The starting design is a nanobody directed at a DUF2187 domain-containing protein from Caryophanon. None of the structures or effects described here has been measured; all are computed predictions.

Target sequence: MVKAAVGDHITFTRFNLDLAGTVQKLYDNSVLVELTEDSFKLVMHEIPNEMTVVNHRNYKIVEQMDKAV

Starting nanobody: QVQLVESGGGVVQPGRSLRLSCAASGSISDIVGMGWYRQAPGKQRELVASIGVGSGRKNYADSVKGRFTISRDNSKNTMYLQMNSLKPEDTAVYYCYAVEAGDEDPPENYLMYYWGQGTQVTVSS

A model of the two together, with the target as the first chain:
Amino acid sequence: MVKAAVGDHITFTRFNLDLAGTVQKLYDNSVLVELTEDSFKLVMHEIPNEMTVVNHRNYKIVEQMDKAV
Amino acid sequence: QVQLVESGGGVVQPGRSLRLSCAASGSISDIVGMGWYRQAPGKQRELVASIGVGSGRKNYADSVKGRFTISRDNSKNTMYLQMNSLKPEDTAVYYCYAVEAGDEDPPENYLMYYWGQGTQVTVSS
Repeated sequence: MVKAAVGDHITFTRFNLDLAGTVQKLYDNSVLVELTEDSFKLVMHEIPNEMTVVNHRNYKIVEQMDKAV
Repeated sequence: QVQLVESGGGVVQPGRSLRLSCAASGSISDIVGMGWYRQAPGKQRELVASIGVGSGRKNYADSVKGRFTISRDNSKNTMYLQMNSLKPEDTAVYYCYAVEAGDEDPPENYLMYYWGQGTQVTVSS
């Protein structure tokens, strides 16, 4: 199981929507994620804040960096 | 434990302004986000605005974008909502909230939220 690090971009599915966010905090079983603005707009009627928790098994790490790979 | 106290609500005419304040106290070091919700009679709660504590990123509901501004002061104990160009549709009880992400591993889709008691905003012609 590959865990994201703080600052990584991740994607995951919730409410049958593809969502994305930036990892803010790492836990043993999960990450705290700040949803992108676009993702939060899709789900703001479902969750009260752009911060949410995603289990390590339920996201994928997006390989994007300031300097392109 | 975090305590939130709202202030600044009132009755105003359409087109006028109000500034809401939310003072946070207690164990605030683990707060990662704050914001405002509102609920009008007979309607569901809706997010008005939010701000990330670390990132400083601000989010607004489309219905208030361009009219409302969320901010935090330099001490970061108090959050504000500047509400300009108020409309009758903005009439609601406004609640501030704070979201906590401490050191304990939370369940998926779970975070601890603290809510204020609410302050009434009434915009009437």

Numbering runs sequentially along each chain rather than by an antibody scheme, and residues belong to the nanobody unless marked as the target's. CDR3 stretches across the target's Tyr27–Ser30 loop and the strand around its Val53, with Glu108 forming a salt bridge to target Arg14. CDR2 faces an acidic patch that includes target Glu34 and Glu50. Tyr37, Tyr97 and Tyr113 gather around target Pro48 and Asn49. Each variant is built on and compared with the parent, the best design so far.

## Variant 1

N59I raises predicted affinity and becomes the parent. In CDR2, Asn59 touches target Phe40 and hydrogen bonds to target Glu50. Isoleucine gives up that bond but lies against the target's Phe40, Glu37 and Glu50, while framework Tyr37 gains a hydrogen bond to the backbone of target Pro48. A nonpolar side chain probably suits this spot beside an aromatic ring.

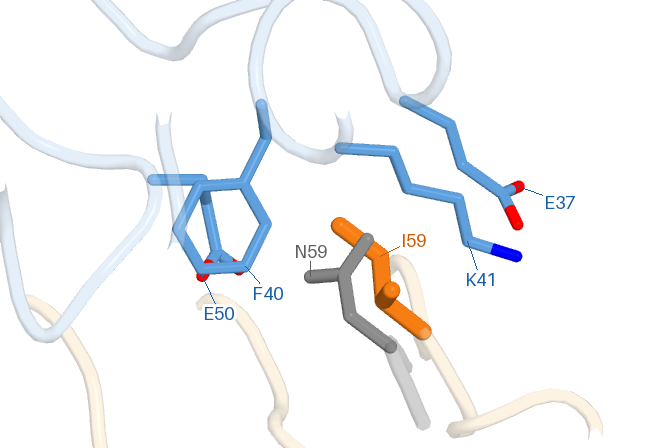
N59I with target Glu37, Phe40, Lys41 and Glu50, showing the old side chain in gray, the new one in orange and target residues in blue. Only one of the repeated predictions is pictured each time, with dashes for its possible hydrogen bonds; the description keeps to bonds found in a majority of the models.

## Variant 2

With R57S/A101R/Y110W, predicted affinity falls. Serine is too short to keep Arg57's packing on target Glu34 or its bond to the backbone of target Leu35. Arg101 brings positive charge near target Lys25, which loses its bonds to Gly102 and Asp103. Position 110 only grazes the target either way, so the other changes are likelier causes.

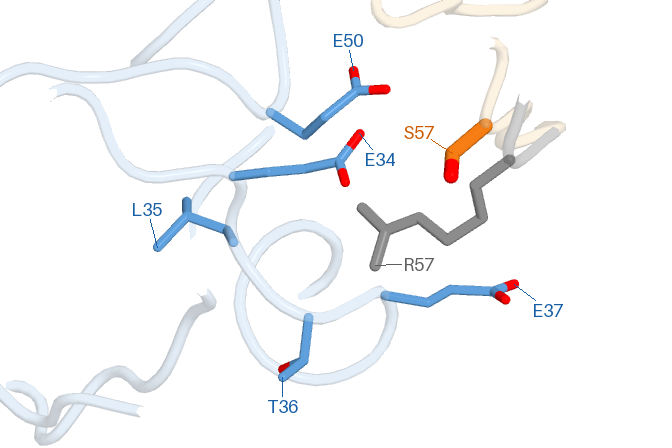
R57S with target Glu34, Leu35, Thr36, Glu37 and Glu50.

## Variant 3

S50W/N109D sharply decreases predicted affinity, and no reliable binding geometry emerges. In the parent, Ser50 hydrogen bonds to target Glu50, and Asn109 bonds to the target's Arg14, Thr52 and Val53 backbone. Tryptophan may be too large, and aspartate lacks asparagine's side-chain donor, but the effects cannot be separated.

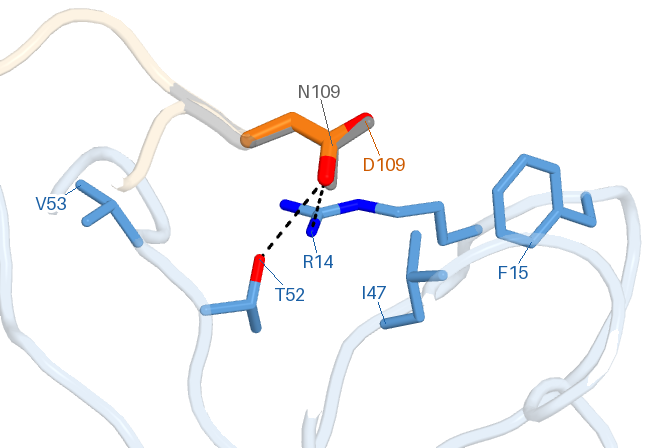
N109D with target Arg14, Thr52 and Val53.

## Variant 4

E104S leaves predicted affinity essentially unchanged and is not kept. Both side chains merely brush target Tyr27, so this CDR3 charge appears to contribute little.

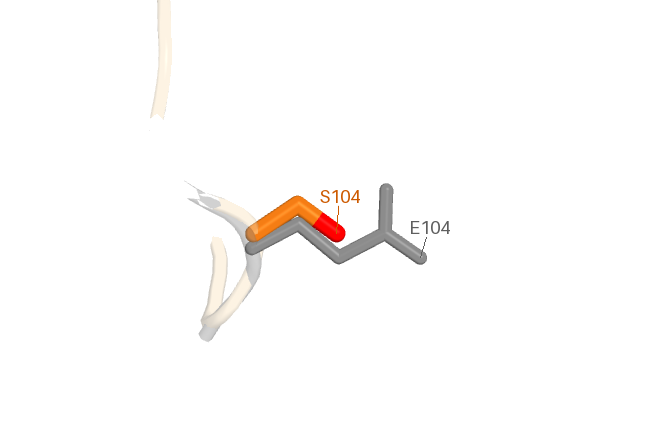
E104S, with no target residue near enough to be drawn.

## Variant 5

Predicted affinity decreases with G52W. Gly52 in CDR2 sits at the edge of contact with the target's Glu34, Glu50 and Met51. With tryptophan the complex cannot be placed with confidence, suggesting that this parent does not readily accommodate the ring.

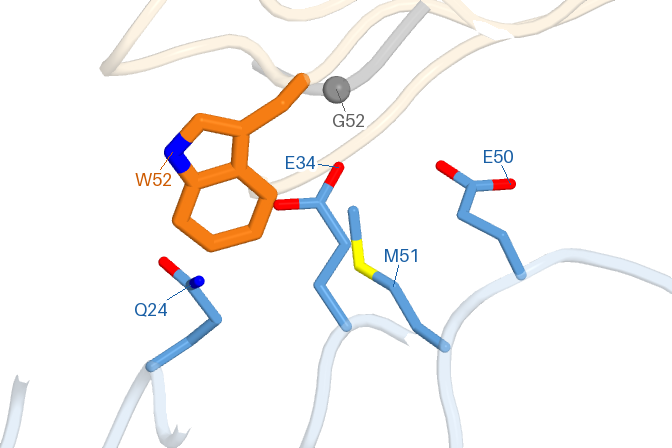
G52W with target Gln24, Glu34, Glu50 and Met51.

## Variant 6

M34R/V99N lowers predicted affinity. Arg34 in CDR1 finds no lasting partner. Asn99 trades valine's packing on target Asn49 and Met51 for a hydrogen bond to that asparagine, which in turn loses its bond to Tyr97 and its packing with Tyr113. The new polar contact seems to displace existing ones.

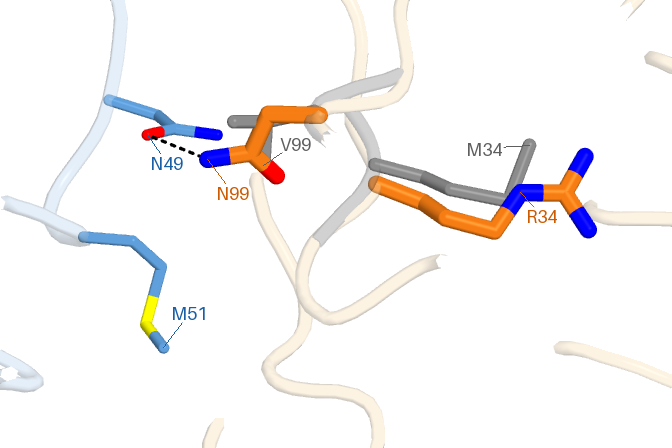
V99N and M34R with target Asn49 and Met51.

## Variant 7

For S50H/A101Y, predicted affinity falls steeply and the docking is uncertain. Rings replace the small Ser50, bonded to target Glu50, and Ala101, which rests on target Leu32. Crowding at either site is plausible.

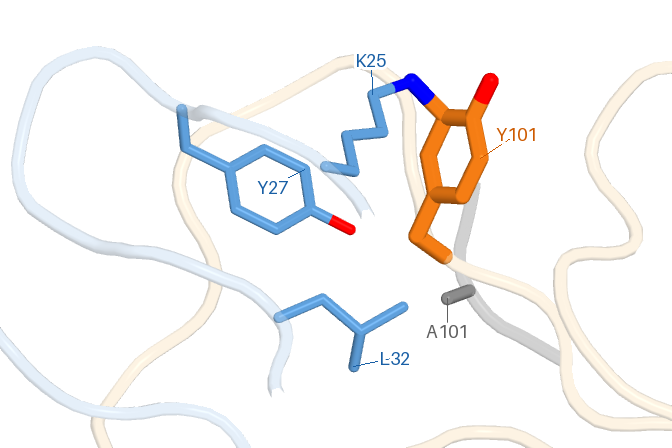
A101Y with target Lys25, Tyr27 and Leu32.

## Variant 8

S50K/N109L/L111I also gives a large fall in predicted affinity, without a dependable model of the complex. Lysine could complement target Glu50 but is much longer than serine. Leu109 cannot make asparagine's side-chain hydrogen bonds, and Ile111 reshapes a side chain that lay on the target's Leu32, Met51 and Val53. Any of these could be responsible.

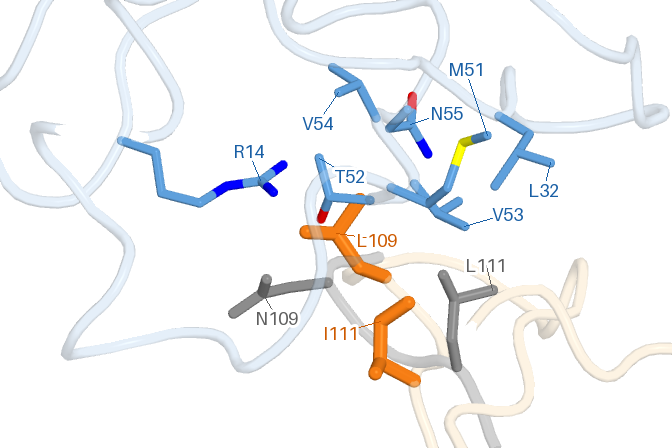
N109L and L111I with target Arg14, Leu32, Met51, Thr52 and Val53.

## Variant 9

Predicted affinity falls with S50K/G52L/D105F, and the binding mode is unresolved. Besides adding bulk in CDR2, the variant removes the aspartate that hydrogen bonds into the target's Asp28–Ser30 turn. Every replacement of Ser50 so far accompanies a loss, though always alongside other changes.

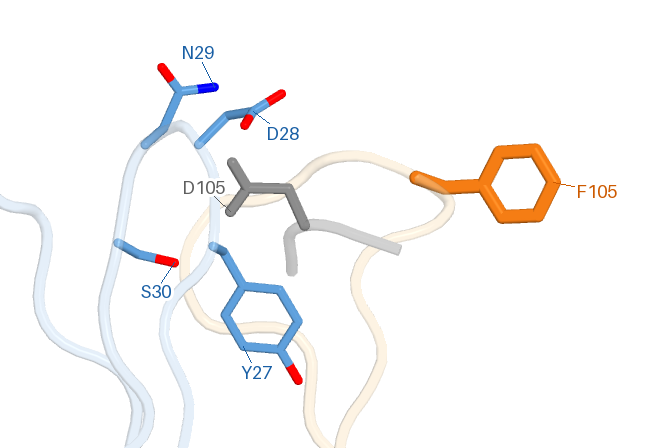
D105F laid onto the parent's pose, with target Tyr27, Asp28, Asn29 and Ser30.

## Variant 10

G52W/K58T/G102L/D105S increases predicted affinity, and all four changes carry forward. Trp52 now spreads over the target's Gln24, Leu32, Val33, Glu34 and Met51 and hydrogen bonds to that glutamate. Arg57 gains a salt bridge to the same residue, while Ser55 loses its bond there.

In CDR3, Leu102 loses glycine's backbone bonds to target Lys25 and Tyr27, and Ser105 keeps a reduced hold on the turn through target Asn29. Position 58 makes no lasting contact. Because G52W alone was unfavorable, the ring's fit apparently depends on its companions, perhaps through a looser CDR3 attachment.

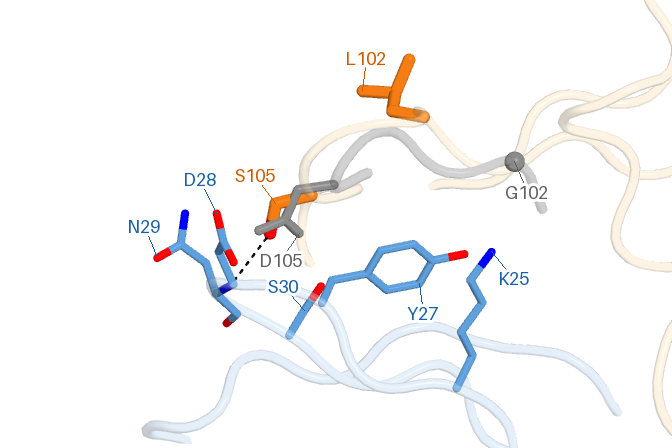
D105S and G102L with target Lys25, Tyr27, Asp28, Asn29 and Ser30.

## Variant 11

Y97S/S105A causes a large decrease in predicted affinity, leaving no trustworthy geometry. Ser97 probably cannot reach target Asn49 as the tyrosine does, and Ala105 has no hydroxyl to offer the backbone of target Asn29. Separate CDR3 anchors are thus altered together.

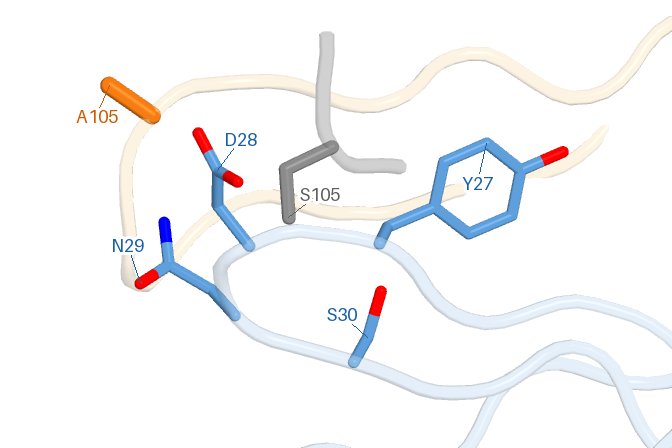
S105A laid onto the parent's pose, with target Tyr27, Asp28, Asn29 and Ser30.

## Variant 12

With R57N/P106D/N109T/Y113Q, predicted affinity falls sharply and the nanobody has no well-defined placement. The changes remove the charge paired with target Glu34, the proline against target Tyr27 and Val53, the amide bonded to target Arg14 and Thr52, and the ring on target Pro48 and Asn49. The loss cannot be assigned to any one site.

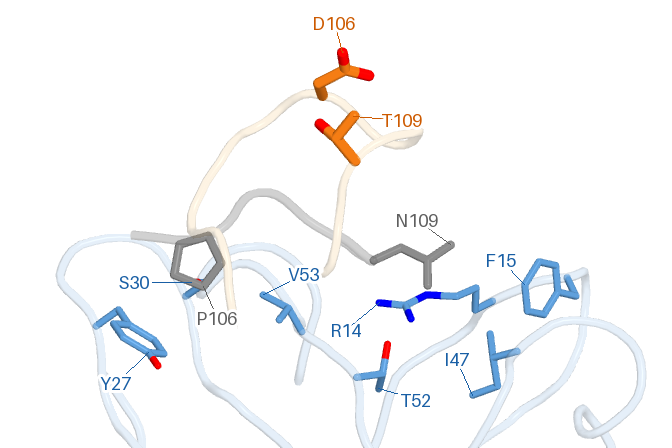
N109T and P106D laid onto the parent's pose, with target Arg14, Tyr27, Ser30, Thr52 and Val53.

## Variant 13

E108Q/Y113R greatly lowers predicted affinity. The nanobody shifts, and neutral Gln108 loses the salt bridge to target Arg14 and the bonds to target Asn55 and Asn58. Arg113 still touches target Pro48 but lets go of target Asn49, as does framework Leu47. Trp52 also loses its bond to target Glu34, so the disturbance extends beyond CDR3.

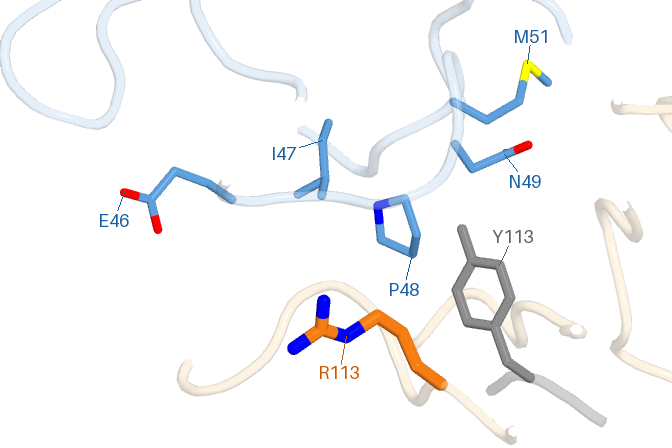
Y113R with target Glu46, Ile47, Pro48, Asn49 and Met51.

## Variant 14

Predicted affinity rises with I28T/P106Y/N109A, making this the parent. Neither Thr28 in CDR1 nor Tyr106 holds a steady target contact. Ala109 gives up the bonds to target Arg14 and Thr52, instead resting on target Val53 and bonding through its backbone to target Asn55. Ala101 and Asp103 now lie against target Tyr27, and Trp52 bonds to target Glu50.

CDR3 appears to have rearranged, possibly helped by losing the rigid proline. Asn109's hydrogen bonds are evidently dispensable in this setting.

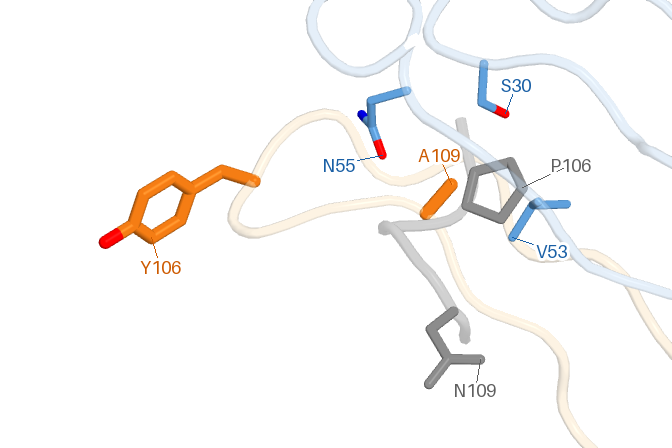
N109A and P106Y, with the old nanobody laid onto the new pose, beside target Ser30, Val53 and Asn55.

## Variant 15

E100K/E108Q increases predicted affinity and is carried forward. Position 100 has no steady contact before or after. Glu108 has already lost its salt bridge in this parent, which may be why glutamine is now tolerated; it only skims target Asn55 and Arg57. The contacts do not explain the gain, although less negative charge might suit the target's acidic patches.

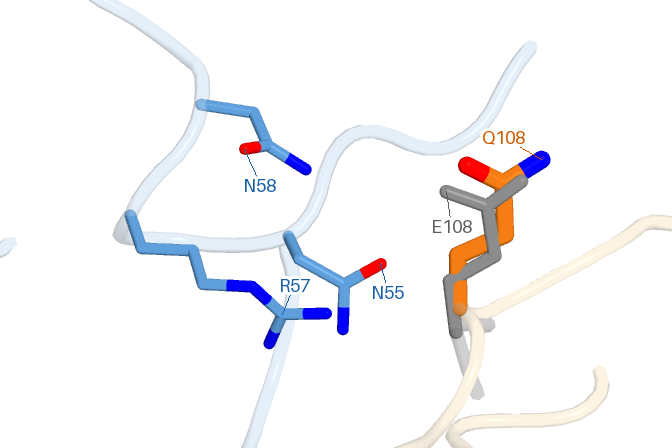
E108Q with target Asn55, Arg57 and Asn58.

## Variant 16

Predicted affinity falls markedly with W52V/D103I/E104D, and the nanobody moves. Valine loses tryptophan's reach to the target's Gln24, Leu32 and Val33 and its bond to target Glu50. Asp103, by now hydrogen bonded throughout the target's Asp28–Ser30 turn, becomes an isoleucine that touches only target Tyr27. Asp104 lacks the parent's backbone bond to target Asn55. The losses at 52 and 103 look the most costly.

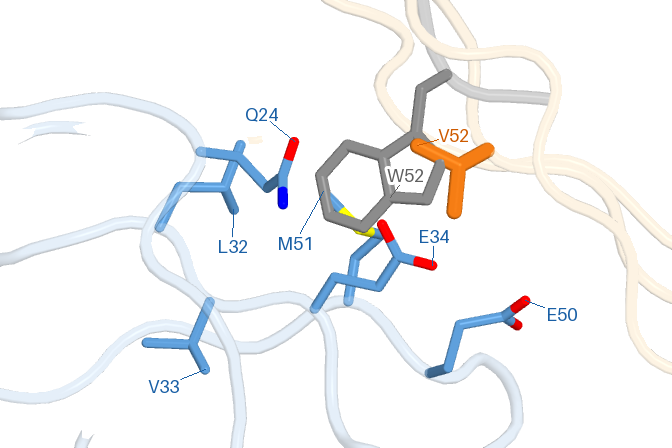
W52V with target Gln24, Leu32, Val33, Glu34, Glu50 and Met51.

## Variant 17

R57K/Y97L/Y113I strongly decreases predicted affinity. Lysine preserves the salt bridge to target Glu34, which points to the tyrosines as the likelier cause. Their aliphatic replacements cannot donate side-chain hydrogen bonds to target Asn49 and largely withdraw from it, although Ile113 still meets target Pro48.

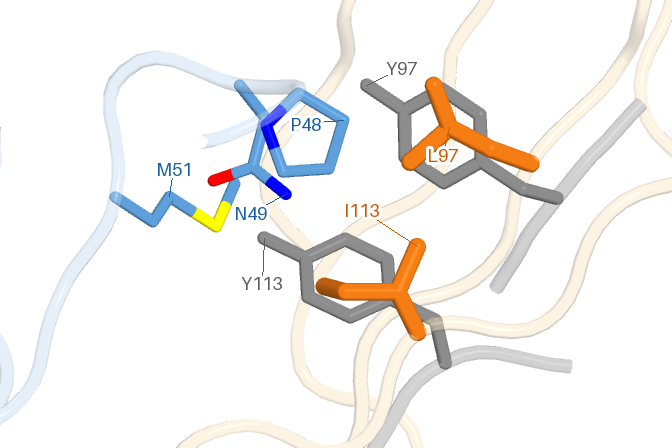
Y113I and Y97L with target Pro48, Asn49 and Met51.

## Variant 18

G33A alone produces a large fall in predicted affinity. The added methyl group in CDR1 presses on target Met51, which glycine scarcely reaches, and Trp52 loses its bond to target Glu50. There may be no spare room here, or the loop may need glycine's backbone freedom.

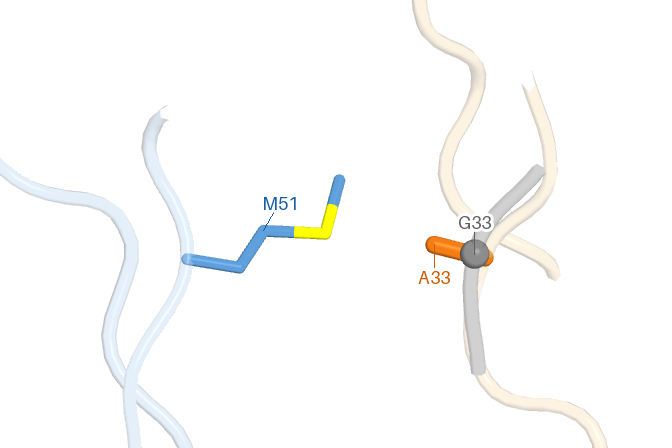
G33A with target Met51.

## Variant 19

With I51H/I59V/E104R/L111G, predicted affinity falls steeply and no convincing complex forms. Gly111 removes the side chain covering target Met51–Val53, and Val59 shortens the one against target Phe40. His51 alters a marginal contact, while Arg104 reverses a charge near target Asn55. Lost nonpolar packing is a reasonable but unisolated explanation.

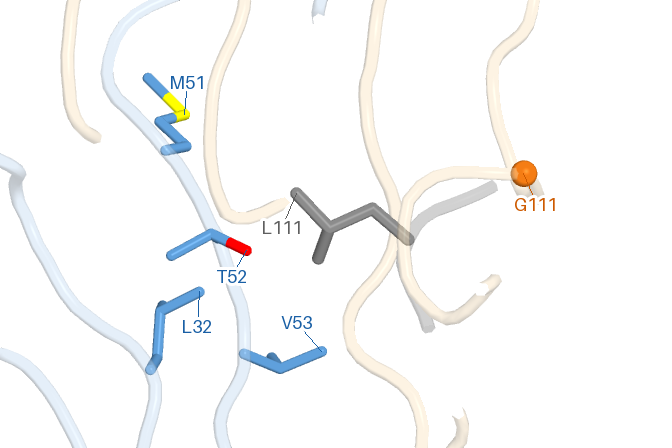
L111G laid onto the parent's pose, with target Leu32, Met51, Thr52 and Val53.

## The resulting design

Variant 15 is the best overall, with a confidently modelled interface and a large increase in predicted affinity over the start. It carries I28T/G52W/K58T/N59I/E100K/G102L/D105S/P106Y/E108Q/N109A.

Final nanobody: QVQLVESGGGVVQPGRSLRLSCAASGSTSDIVGMGWYRQAPGKQRELVASIWVGSGRTIYADSVKGRFTISRDNSKNTMYLQMNSLKPEDTAVYYCYAVKALDESYPQAYLMYYWGQGTQVTVSS

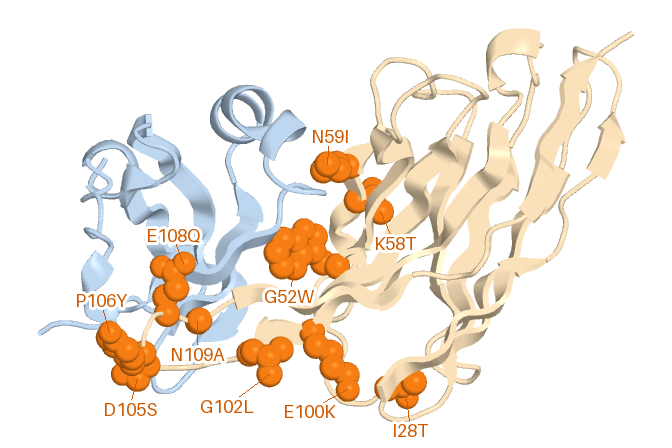
The final complex, with the target in pale blue, the nanobody in pale orange and side chains that differ from the start as orange spheres.

## What the predictions favor

The predictions favor nonpolar cover for the target's exposed strands and its Phe40: Trp52 over target Leu32 and Met51, Leu111 along target Met51–Val53, and Ile59 with Leu47 at the phenylalanine. The tryptophan is favorable only with accompanying changes.

Around this core, they favor tyrosines at 37, 97 and 113 for target Pro48 and Asn49, a positive side chain at 57 for target Glu34, and a small hydrogen-bond donor at 50 for target Glu50. The target's Asp28–Ser30 turn suits a short polar acceptor, supplied first by Asp105 and finally by Asp103. Small Ala101 and Ala109 lie against target Tyr27 and Val53.

The clearest change to avoid is adding a side chain at Gly33. Enlarging Ser50 or Ala101, replacing Tyr97 or Tyr113, and trimming Trp52 or Leu111 also look unfavorable, though that evidence comes from combined changes.